The target is a PsbP C-terminal domain-containing protein from Winogradskyella, and the sequence shown may be one domain of it. Its binding site is a face of β-strands bordered by loops and a helix. A 75-residue helical minibinder lays its N-terminal loop and first helix across this face, while its later helices meet the surrounding loops.

Target sequence: MKTKITALALLFISTALFGQEGWKTLEQEEYAISYPKDWVSSDQKPQPSIQFLLLADEASQKEDLFRENINLNTEDLGGNDMDVEVYAKKSIDQISMQIPSAEIISNQNIKVDGQDAVAIVWSADFGNGMILKFKQIIITYNQKGYALTFSSSDAEYNQYIEVGDKILNSFKLAR

Starting binder: SLLNNNIIDFIIYLLQVKENGKDPEEVVSDMDDDIRELLLEVLREALEEFENSDDEDTYDEVAEILKVVAKASEQ

Predicted structure:
């Protein structure tokens, strides 16, 4: 066991105990993320590649039935060390080709805890004016692709994105 | 693919509609045809990945959503 991994795990646990009041930490071998106590971790993940699903408080469903959420999806890159910009571009191109209403609102190279990443914001009409809006943090690391997504109805995005950003920015890869 | 990730969010939405005692058919019947077909592909892939899983409750919930979407696509 690497001492650095153990120390990082202890730091995340300590942060959850003494950090932002009312926040919890989900800690796994390869990553950690923190979220408010009124959000819930759901076991009802619709695909096995979803590593976690964090649902916003039920109040997010008062205006529409969409429940704002943060989820992590991963895929094995098959031994390929792909640049995150190449990985993100492939994903963006696929979105644009398959969803005609998709609009890429922003696309930025960023750092997440020192790791190169791409942040995209995009929206699409999924039918009958149901517009969803996403902020995704895309990472490639150790031959895996990570898509960490804040998902919202477009109508409520501005209400939840401040909390959503704090959750997204708490994400750490184990090193 | 990361595209499937955002369709997964629509499956989450349909599960929440159902959990709140509403009929997911209302949402599915109003979807764009191309999005509904993509949703069917993602649902079928998800069920194939669950075949060897011991999570029968989630499998059954996803399978029920697939039946609703497939019926809407036949109309």
């Amino acid at each position: 066991m690497k001492t650095k991994i153990t120390a990082l795990a202890l730091l995340f646990i300590s942060t959850a105990l003494f950090g932002q009041e009312g926040w919890k930490t989900l800690e796994q071998e390869e990553y950690a993320i923190s979220y408010p106590k009124d959000w819930v971790s759901s076991d009802q993940k619709p695909q096995p590649s979803i590593q976690f699903l964090l649902l916003a408080d039920e109040a997010s469903q008062k205006e529409d039935l969409f429940r704002e959420n943060i989820n992590l999806n991963t895929e094995d890159l098959g031994g390929n060390d792909m640049d995150v910009e190449v990985y993100a571009k492939k994903s963006i191109d696929q979105i644009s080709m398959q969803i005609p209403s998709a609009e890429i609102i922003s696309n930025q190279n960023i750092k997440v805890d020192g790791q190169d990443a791409v942040a995209i914001v995009w929206s699409a009409d999924f039918g009958n004016g149901m517009i969803l809006k996403f902020k995704q943090i895309i990472i490639t690391y150790n031959q895996k692709g990570y898509a960490l997504t804040f998902s919202s109805s477009d109508a409520e995005y501005n209400q939840y994105i401040e909390v959503g950003d704090k959750i997204l920015n708490s994400f750490k890869l184990a090193r | 693919s990361l595209l499937n990730n955002n369709i997964i969010d629509f499956i989450i939405y349909l599960l929440q509609v159902k959990e709140n005692g509403k009929d997911p058919e209302e949402v599915v019947s109003d979807m764009d045809d191309d999005i509904r077909e993509l949703l069917l592909e993602v649902l079928r892939e998800a069920l194939e990945e669950f075949e060897n899983s011991d999570d029968e409750d989630t499998y059954d919930e996803v399978a029920e959503i697939l039946k609703v979407v497939a019926k809407a696509s036949e109309q």

All structures and changes in binding described here are computed, not measured. Each step makes one mutation in the reference, the best design so far, which at first is the starting binder.

## Step 1: Glu49 to serine

The binder's Glu49, in its third helix, rests against the target's Pro48. Serine in its place is, by prediction, a non-event for binding. The smaller residue still meets the proline, which suggests that the contact needs neither length nor charge. The reference stands.

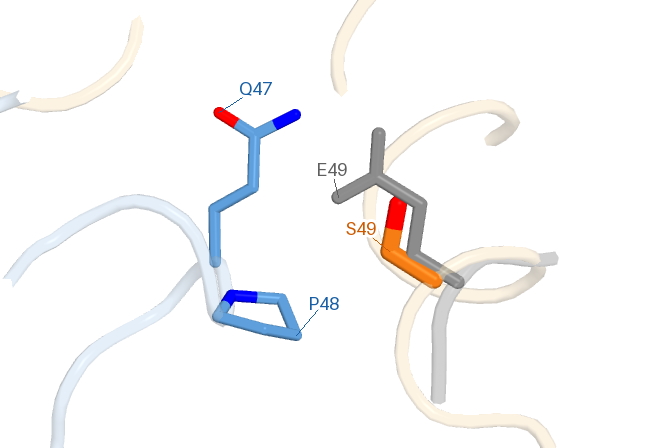
Serine in place of binder Glu49, near target Gln47 and Pro48, with the old side chain gray, the new one orange and target residues blue. In every panel, a dashed line is a polar contact in that particular model; a bond that most other predictions lack is treated as absent in the text.

## Step 2: Val27 to isoleucine

Val27, in the binder's second helix, has no steady contact with the target. Where isoleucine replaces it, predicted affinity is preserved. The longer side chain reaches target Asn128, and binder Ile7 settles against target Phe126, but these additions seem too modest to matter. Valine stays.

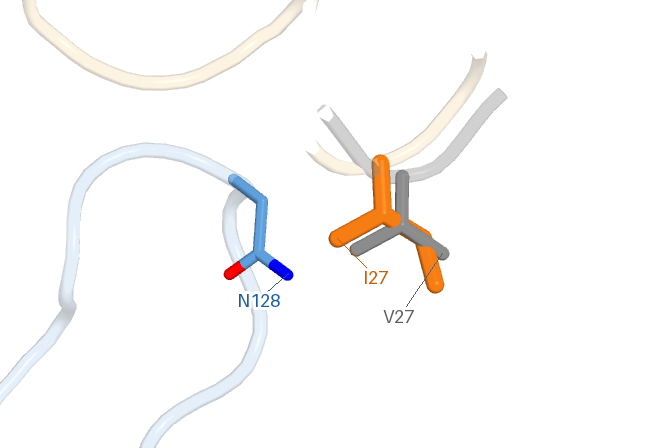
Isoleucine in place of binder Val27, beside target Asn128.

## Step 3: Ser1 to asparagine

The binder's first residue, Ser1, only grazes target Glu75. Engineered into the reference, asparagine here leaves modelled binding unchanged. It hydrogen-bonds to target Gln94 and, through the backbone, to Glu75. Bonds at a mobile chain end may do little more than replace bonds to water. The mutation is set aside.

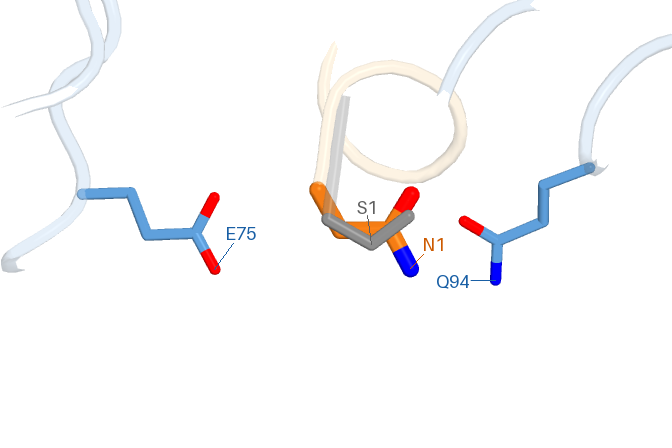
Asparagine in place of binder Ser1, with target Glu75 and Gln94.

## Step 4: Asn5 to phenylalanine

In the binder's N-terminal loop, Asn5 hydrogen-bonds to target Asn71, Asn73 and Thr149. The mutant with phenylalanine in its place is expected to bind much as the reference does. The ring gives up those bonds and lies against target Ser49, Asn73, Thr74, Glu75 and Ala147, perhaps an even trade of polar pairing for buried surface. Asn5 remains.

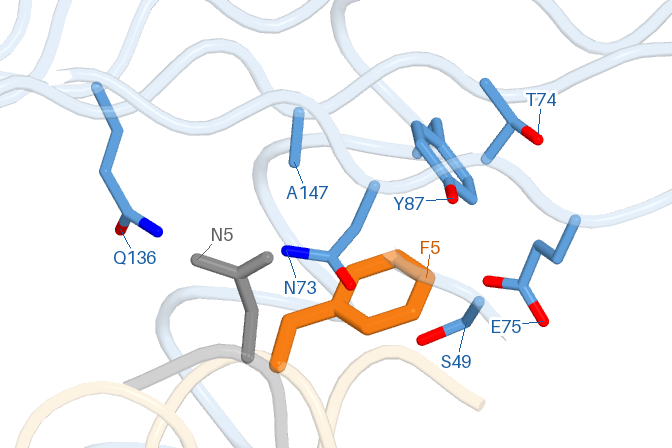
Phenylalanine in place of binder Asn5, among target Ser49, Asn73, Thr74, Glu75 and Ala147.

## Step 5: Phe50 to threonine

Phe50, in the binder's third helix, covers the target's loop residues Pro46, Gln47 and Pro48. With threonine in its place, the computed verdict is neutral. Only the Pro48 contact survives, so the ring apparently contributes less than its broad footprint suggests. The reference is unchanged.

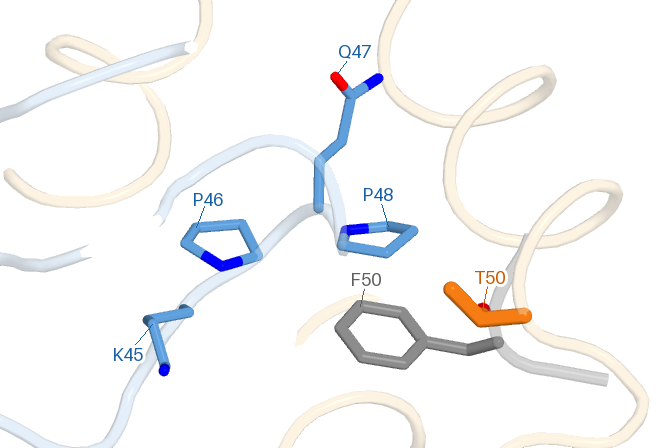
Threonine in place of binder Phe50, beside the target loop from Lys45 to Pro48.

## Step 6: Asn5 to arginine

Next comes arginine in place of binder Asn5, the partner of target Asn71, Asn73 and Thr149. The prediction is neither gain nor loss. Arginine leans on target Ala147 without the original hydrogen bonds, and binder Ile7 again meets target Phe126. Since two very different replacements are tolerated, those bonds appear dispensable. Neither is kept.

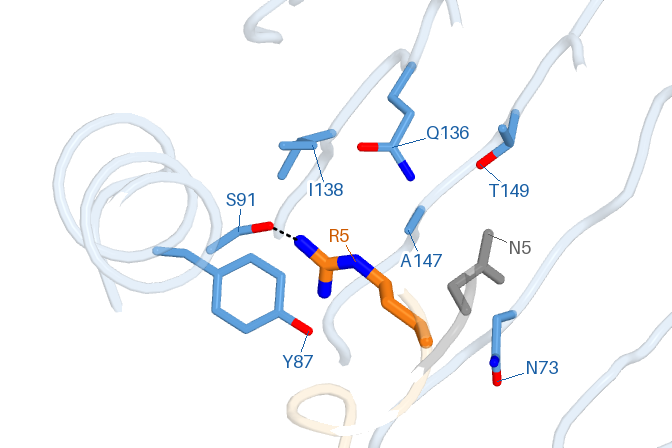
Arginine in place of binder Asn5, with target Asn73, Ala147, Thr149 and their neighbors.

## Step 7: Gln16 to methionine

Gln16, in the binder's first helix, hydrogen-bonds to target Gln61 and lies along Arg67. With methionine there, computed affinity holds steady. The new side chain keeps Arg67 and finds the target's hydrophobic Leu55. That may offset the missing bond and the contacts lost elsewhere, including that of binder Tyr13 with target Met130. Glutamine is retained.

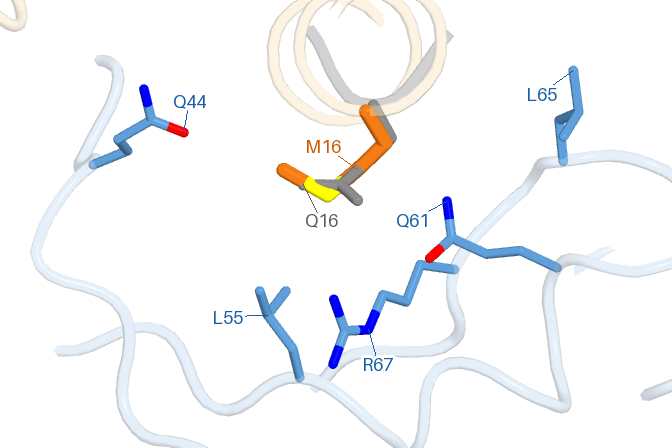
Methionine in place of binder Gln16, near target Leu55, Gln61 and Arg67.

## Step 8: Ile8 to threonine

Ile8 of the binder's first helix nestles against target Pro46, Gln47 and Ile50. Introducing threonine preserves predicted binding. It still touches Pro46 and Ile50, and it hydrogen-bonds to Gln47, so this partly polar patch seems to accept a small, branched side chain with a hydroxyl. The reference keeps isoleucine.

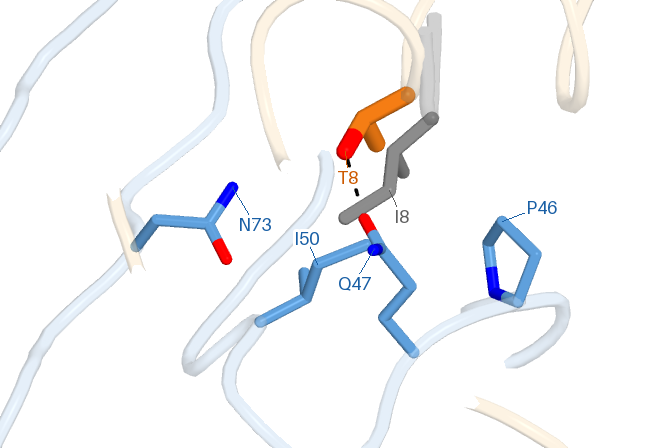
Threonine in place of binder Ile8, with target Pro46, Gln47, Ile50 and Asn73.

## Step 9: Glu61 to arginine

Glu61, in the binder's fourth helix, hydrogen-bonds to target Gln44. The mutant with arginine in its place should, by the calculation, bind as the reference does. Arginine also bonds to Gln44 and lies against it. A neutral amide can both donate and accept hydrogen bonds, which may explain its indifference to the reversed charge. The mutation is dropped.

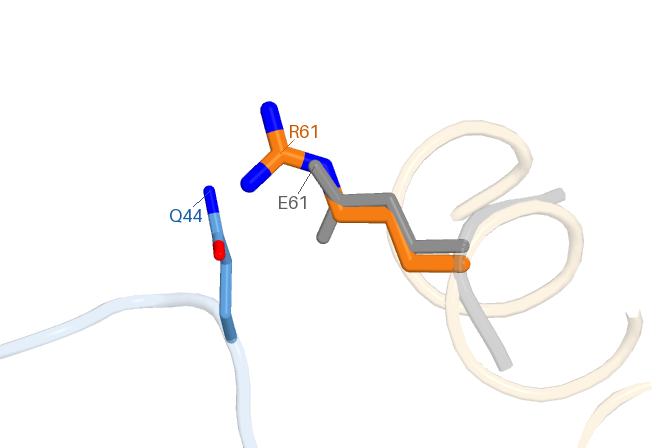
Arginine in place of binder Glu61, beside target Gln44.

## Step 10: Met31 to tryptophan

Met31, in the loop after the binder's second helix, brushes target Phe126 and Gly127. For tryptophan in its place, the predicted verdict is no change. The indole reaches target Met130. Meanwhile binder Asp9 gains target Phe66 but loses Asn71, Phe134 and Ser151, so the gains and losses may cancel. Methionine stays.

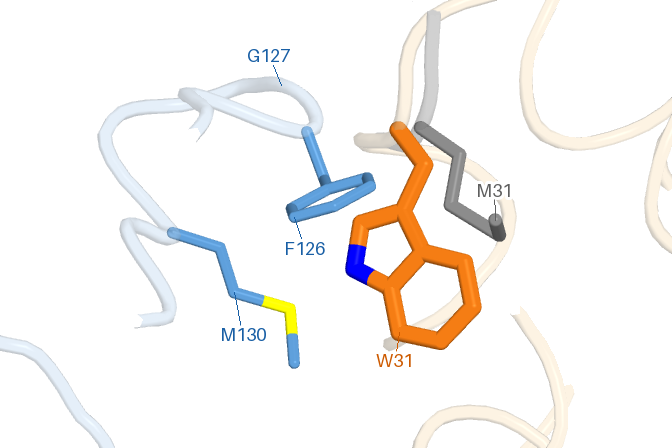
Tryptophan in place of binder Met31, with target Phe126, Gly127 and Met130.

## Step 11: Phe50 to arginine

This step puts arginine in place of binder Phe50, over target Pro46, Gln47 and Pro48. The mutation is predicted to make no real difference. Arginine keeps Pro48 and hydrogen-bonds to the backbone of target Lys45, while binder Asn5 loses its bond to target Thr149. As with threonine, the aromatic ring appears optional. The reference stands.

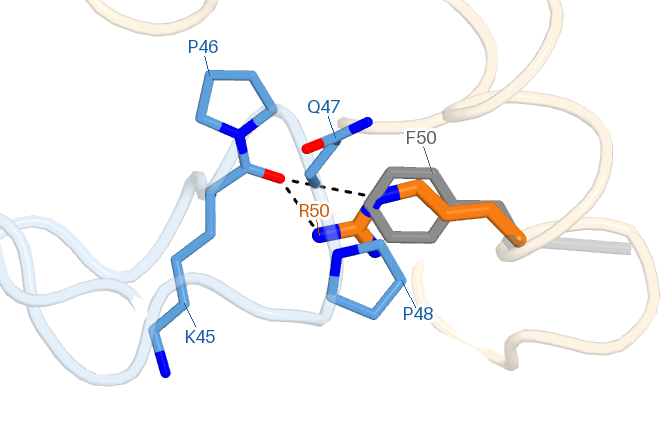
Arginine in place of binder Phe50, along target Lys45, Pro46, Gln47 and Pro48.

## Step 12: Ile8 to valine

Valine in place of binder Ile8 trims the side chain that meets target Pro46, Gln47 and Ile50. Modelled affinity is maintained. Valine reaches all the same partners, although binder Leu2 leaves target Tyr87. Isoleucine's extra carbon seems unnecessary, but removing it offers no advantage, and Ile8 remains.

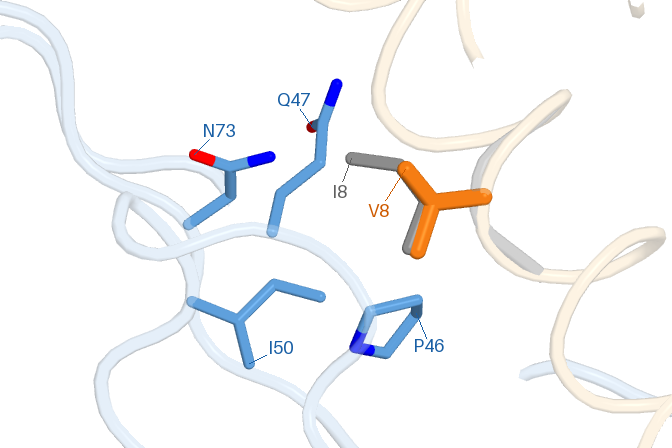
Valine in place of binder Ile8, with target Pro46, Gln47, Ile50 and Asn73.

## Step 13: Glu49 to phenylalanine

Here phenylalanine replaces binder Glu49, the neighbor of target Pro48. Built into the reference, this mutation loosens predicted binding. The ring meets Pro48, as glutamate and serine do, but finds no new partner, and binder Ile8 loses target Pro46. A bulky, rigid group may disturb the seating of this target loop in a way the polar residues do not. The mutation is discarded.

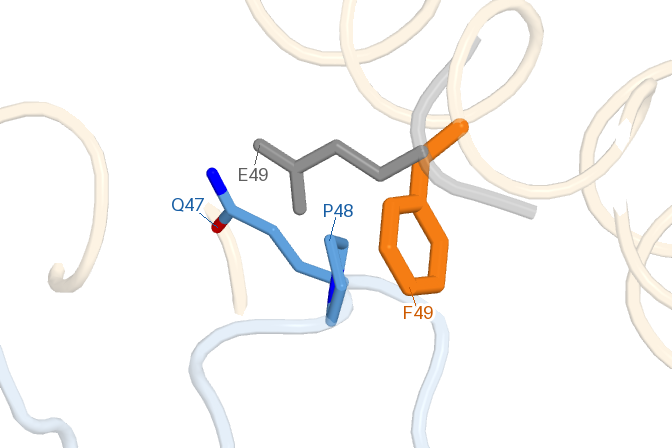
Phenylalanine in place of binder Glu49, near target Gln47 and Pro48.

## Step 14: Ile7 to phenylalanine

Ile7, at the start of the binder's first helix, makes only glancing contact with target Phe126. The mutant with phenylalanine in its place is predicted to bind more avidly than the reference. The ring packs against both Ile99 and Phe126 of the target, plausibly filling a hydrophobic space that isoleucine cannot span.

The binder's N-terminal loop also rearranges and may share in the effect. Its Asn6 gains hydrogen bonds to target Gln98, its Asn5 exchanges a bond to target Asn73 for one to Gln47, and its Leu2 leaves target Tyr87 and Ala147. This design becomes the reference.

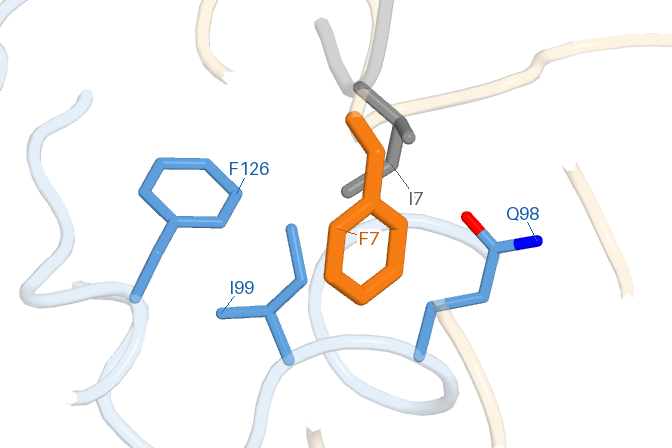
Phenylalanine in place of binder Ile7, with target Gln98, Ile99 and Phe126.

## Step 15: Thr58 to asparagine

Thr58, in the binder's fourth helix, hydrogen-bonds to the backbone of target Asp43 and touches Lys45. With asparagine in its place, the computed verdict is a gain. Asn58 bonds to the backbone of both Asp43 and Lys45 and packs against Gln44 and Lys45. An amide, with its separate donor and acceptor, probably matches this stretch of main chain better than a lone hydroxyl.

Elsewhere, binder Leu2 regains target Tyr87, binder Phe50 reaches target Lys45, and binder Gln16 loses its bond to target Gln61. The new reference carries both Phe7 and Asn58.

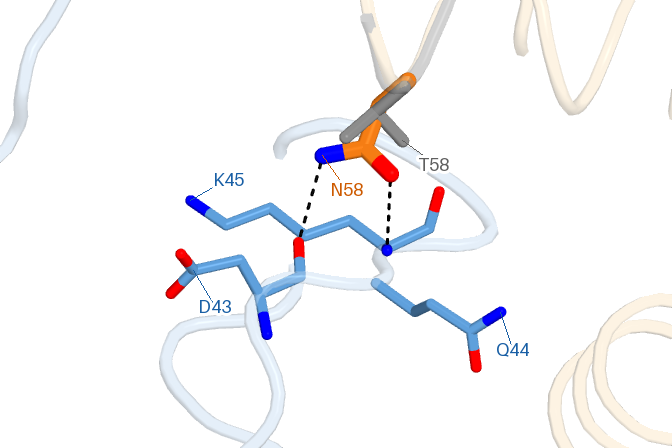
Asparagine in place of binder Thr58, beside target Asp43, Gln44 and Lys45.

## Step 16: Met31 to glycine

In the current reference, the binder's Met31 rests on target Gly127. Glycine in its place is predicted to be a large loss for binding. It scarcely reaches target Gly127 and Asn128. Farther off, binder Asn4 loses its backbone bond to target Gln98, and binder Asn5 shifts from target Gln47 back to Asn73.

These contacts hardly account for so large an effect. Since tryptophan is tolerated in the starting binder, one inference is that a substantial side chain supports this binder loop, whereas glycine leaves it hollow and flexible. Met31 is retained.

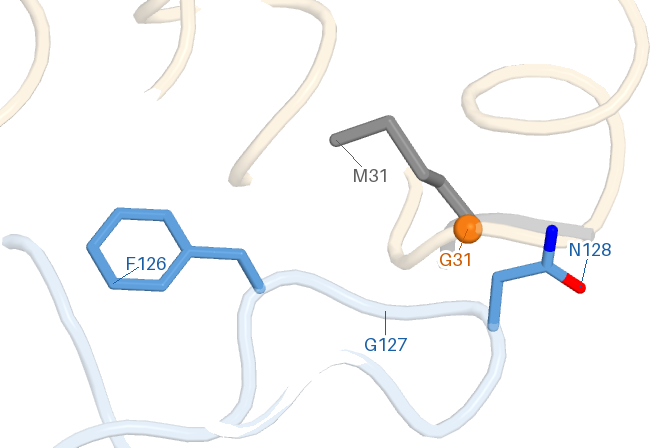
Glycine in place of binder Met31, near target Phe126, Gly127 and Asn128.

## Step 17: Leu38 to arginine

Leu38, in the binder's third helix, lies just within reach of target Gln98. Where arginine takes its place, expected affinity stays level. Arginine hydrogen-bonds to the backbone of target Met97 and Gln98 and lies against Gln98 and Pro100. The cost of ordering and desolvating a long, charged side chain may absorb the benefit. The reference keeps leucine.

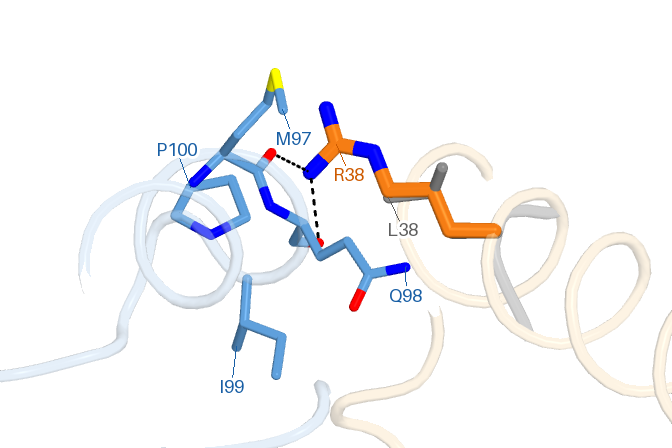
Arginine in place of binder Leu38, with target Met97, Gln98, Ile99 and Pro100.

## The resulting design

The best design carries phenylalanine in place of Ile7 and asparagine in place of Thr58. It is predicted to bind far better than the starting binder, and its interface is modelled with confidence.

Final binder: SLLNNNFIDFIIYLLQVKENGKDPEEVVSDMDDDIRELLLEVLREALEEFENSDDEDNYDEVAEILKVVAKASEQ

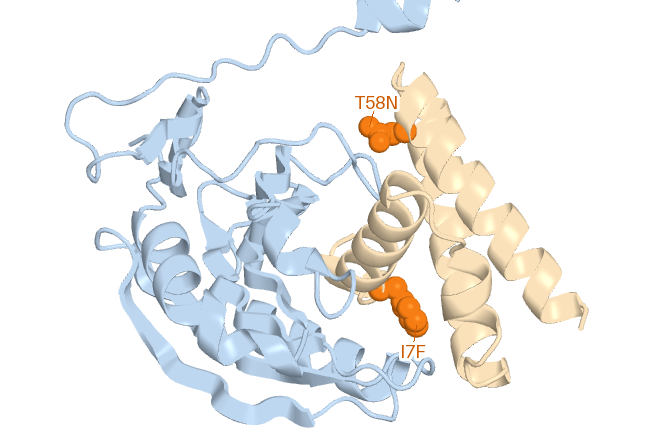
The whole final complex, with the target pale blue, the binder pale orange and the side chains that differ from the start as orange spheres.

## What the target asks of a binder

The predictions favor an aromatic side chain at binder position 7, spanning target Ile99 and Phe126, and a short amide at position 58, paired with the backbone of target Asp43 and Lys45.

The binder's first helix supplies the center of the modelled interface. Its Asp9 bonds to target Asn71 and Ser151, its Phe10 meets target Phe126, its Ile11 and Ile12 cover target Pro46, and its Tyr13 lies on target Leu65, Phe66 and Met130. None of these is mutated here, so their importance is inferred from structure alone.

Binder position 8 accepts small branched residues, and positions 5, 16, 50 and 61 tolerate marked changes in chemistry. Added hydrogen bonds from positions 1 and 38 bring no predicted benefit. The predictions favor keeping position 49 polar and position 31 well filled, avoiding phenylalanine at the former and, above all, glycine at the latter.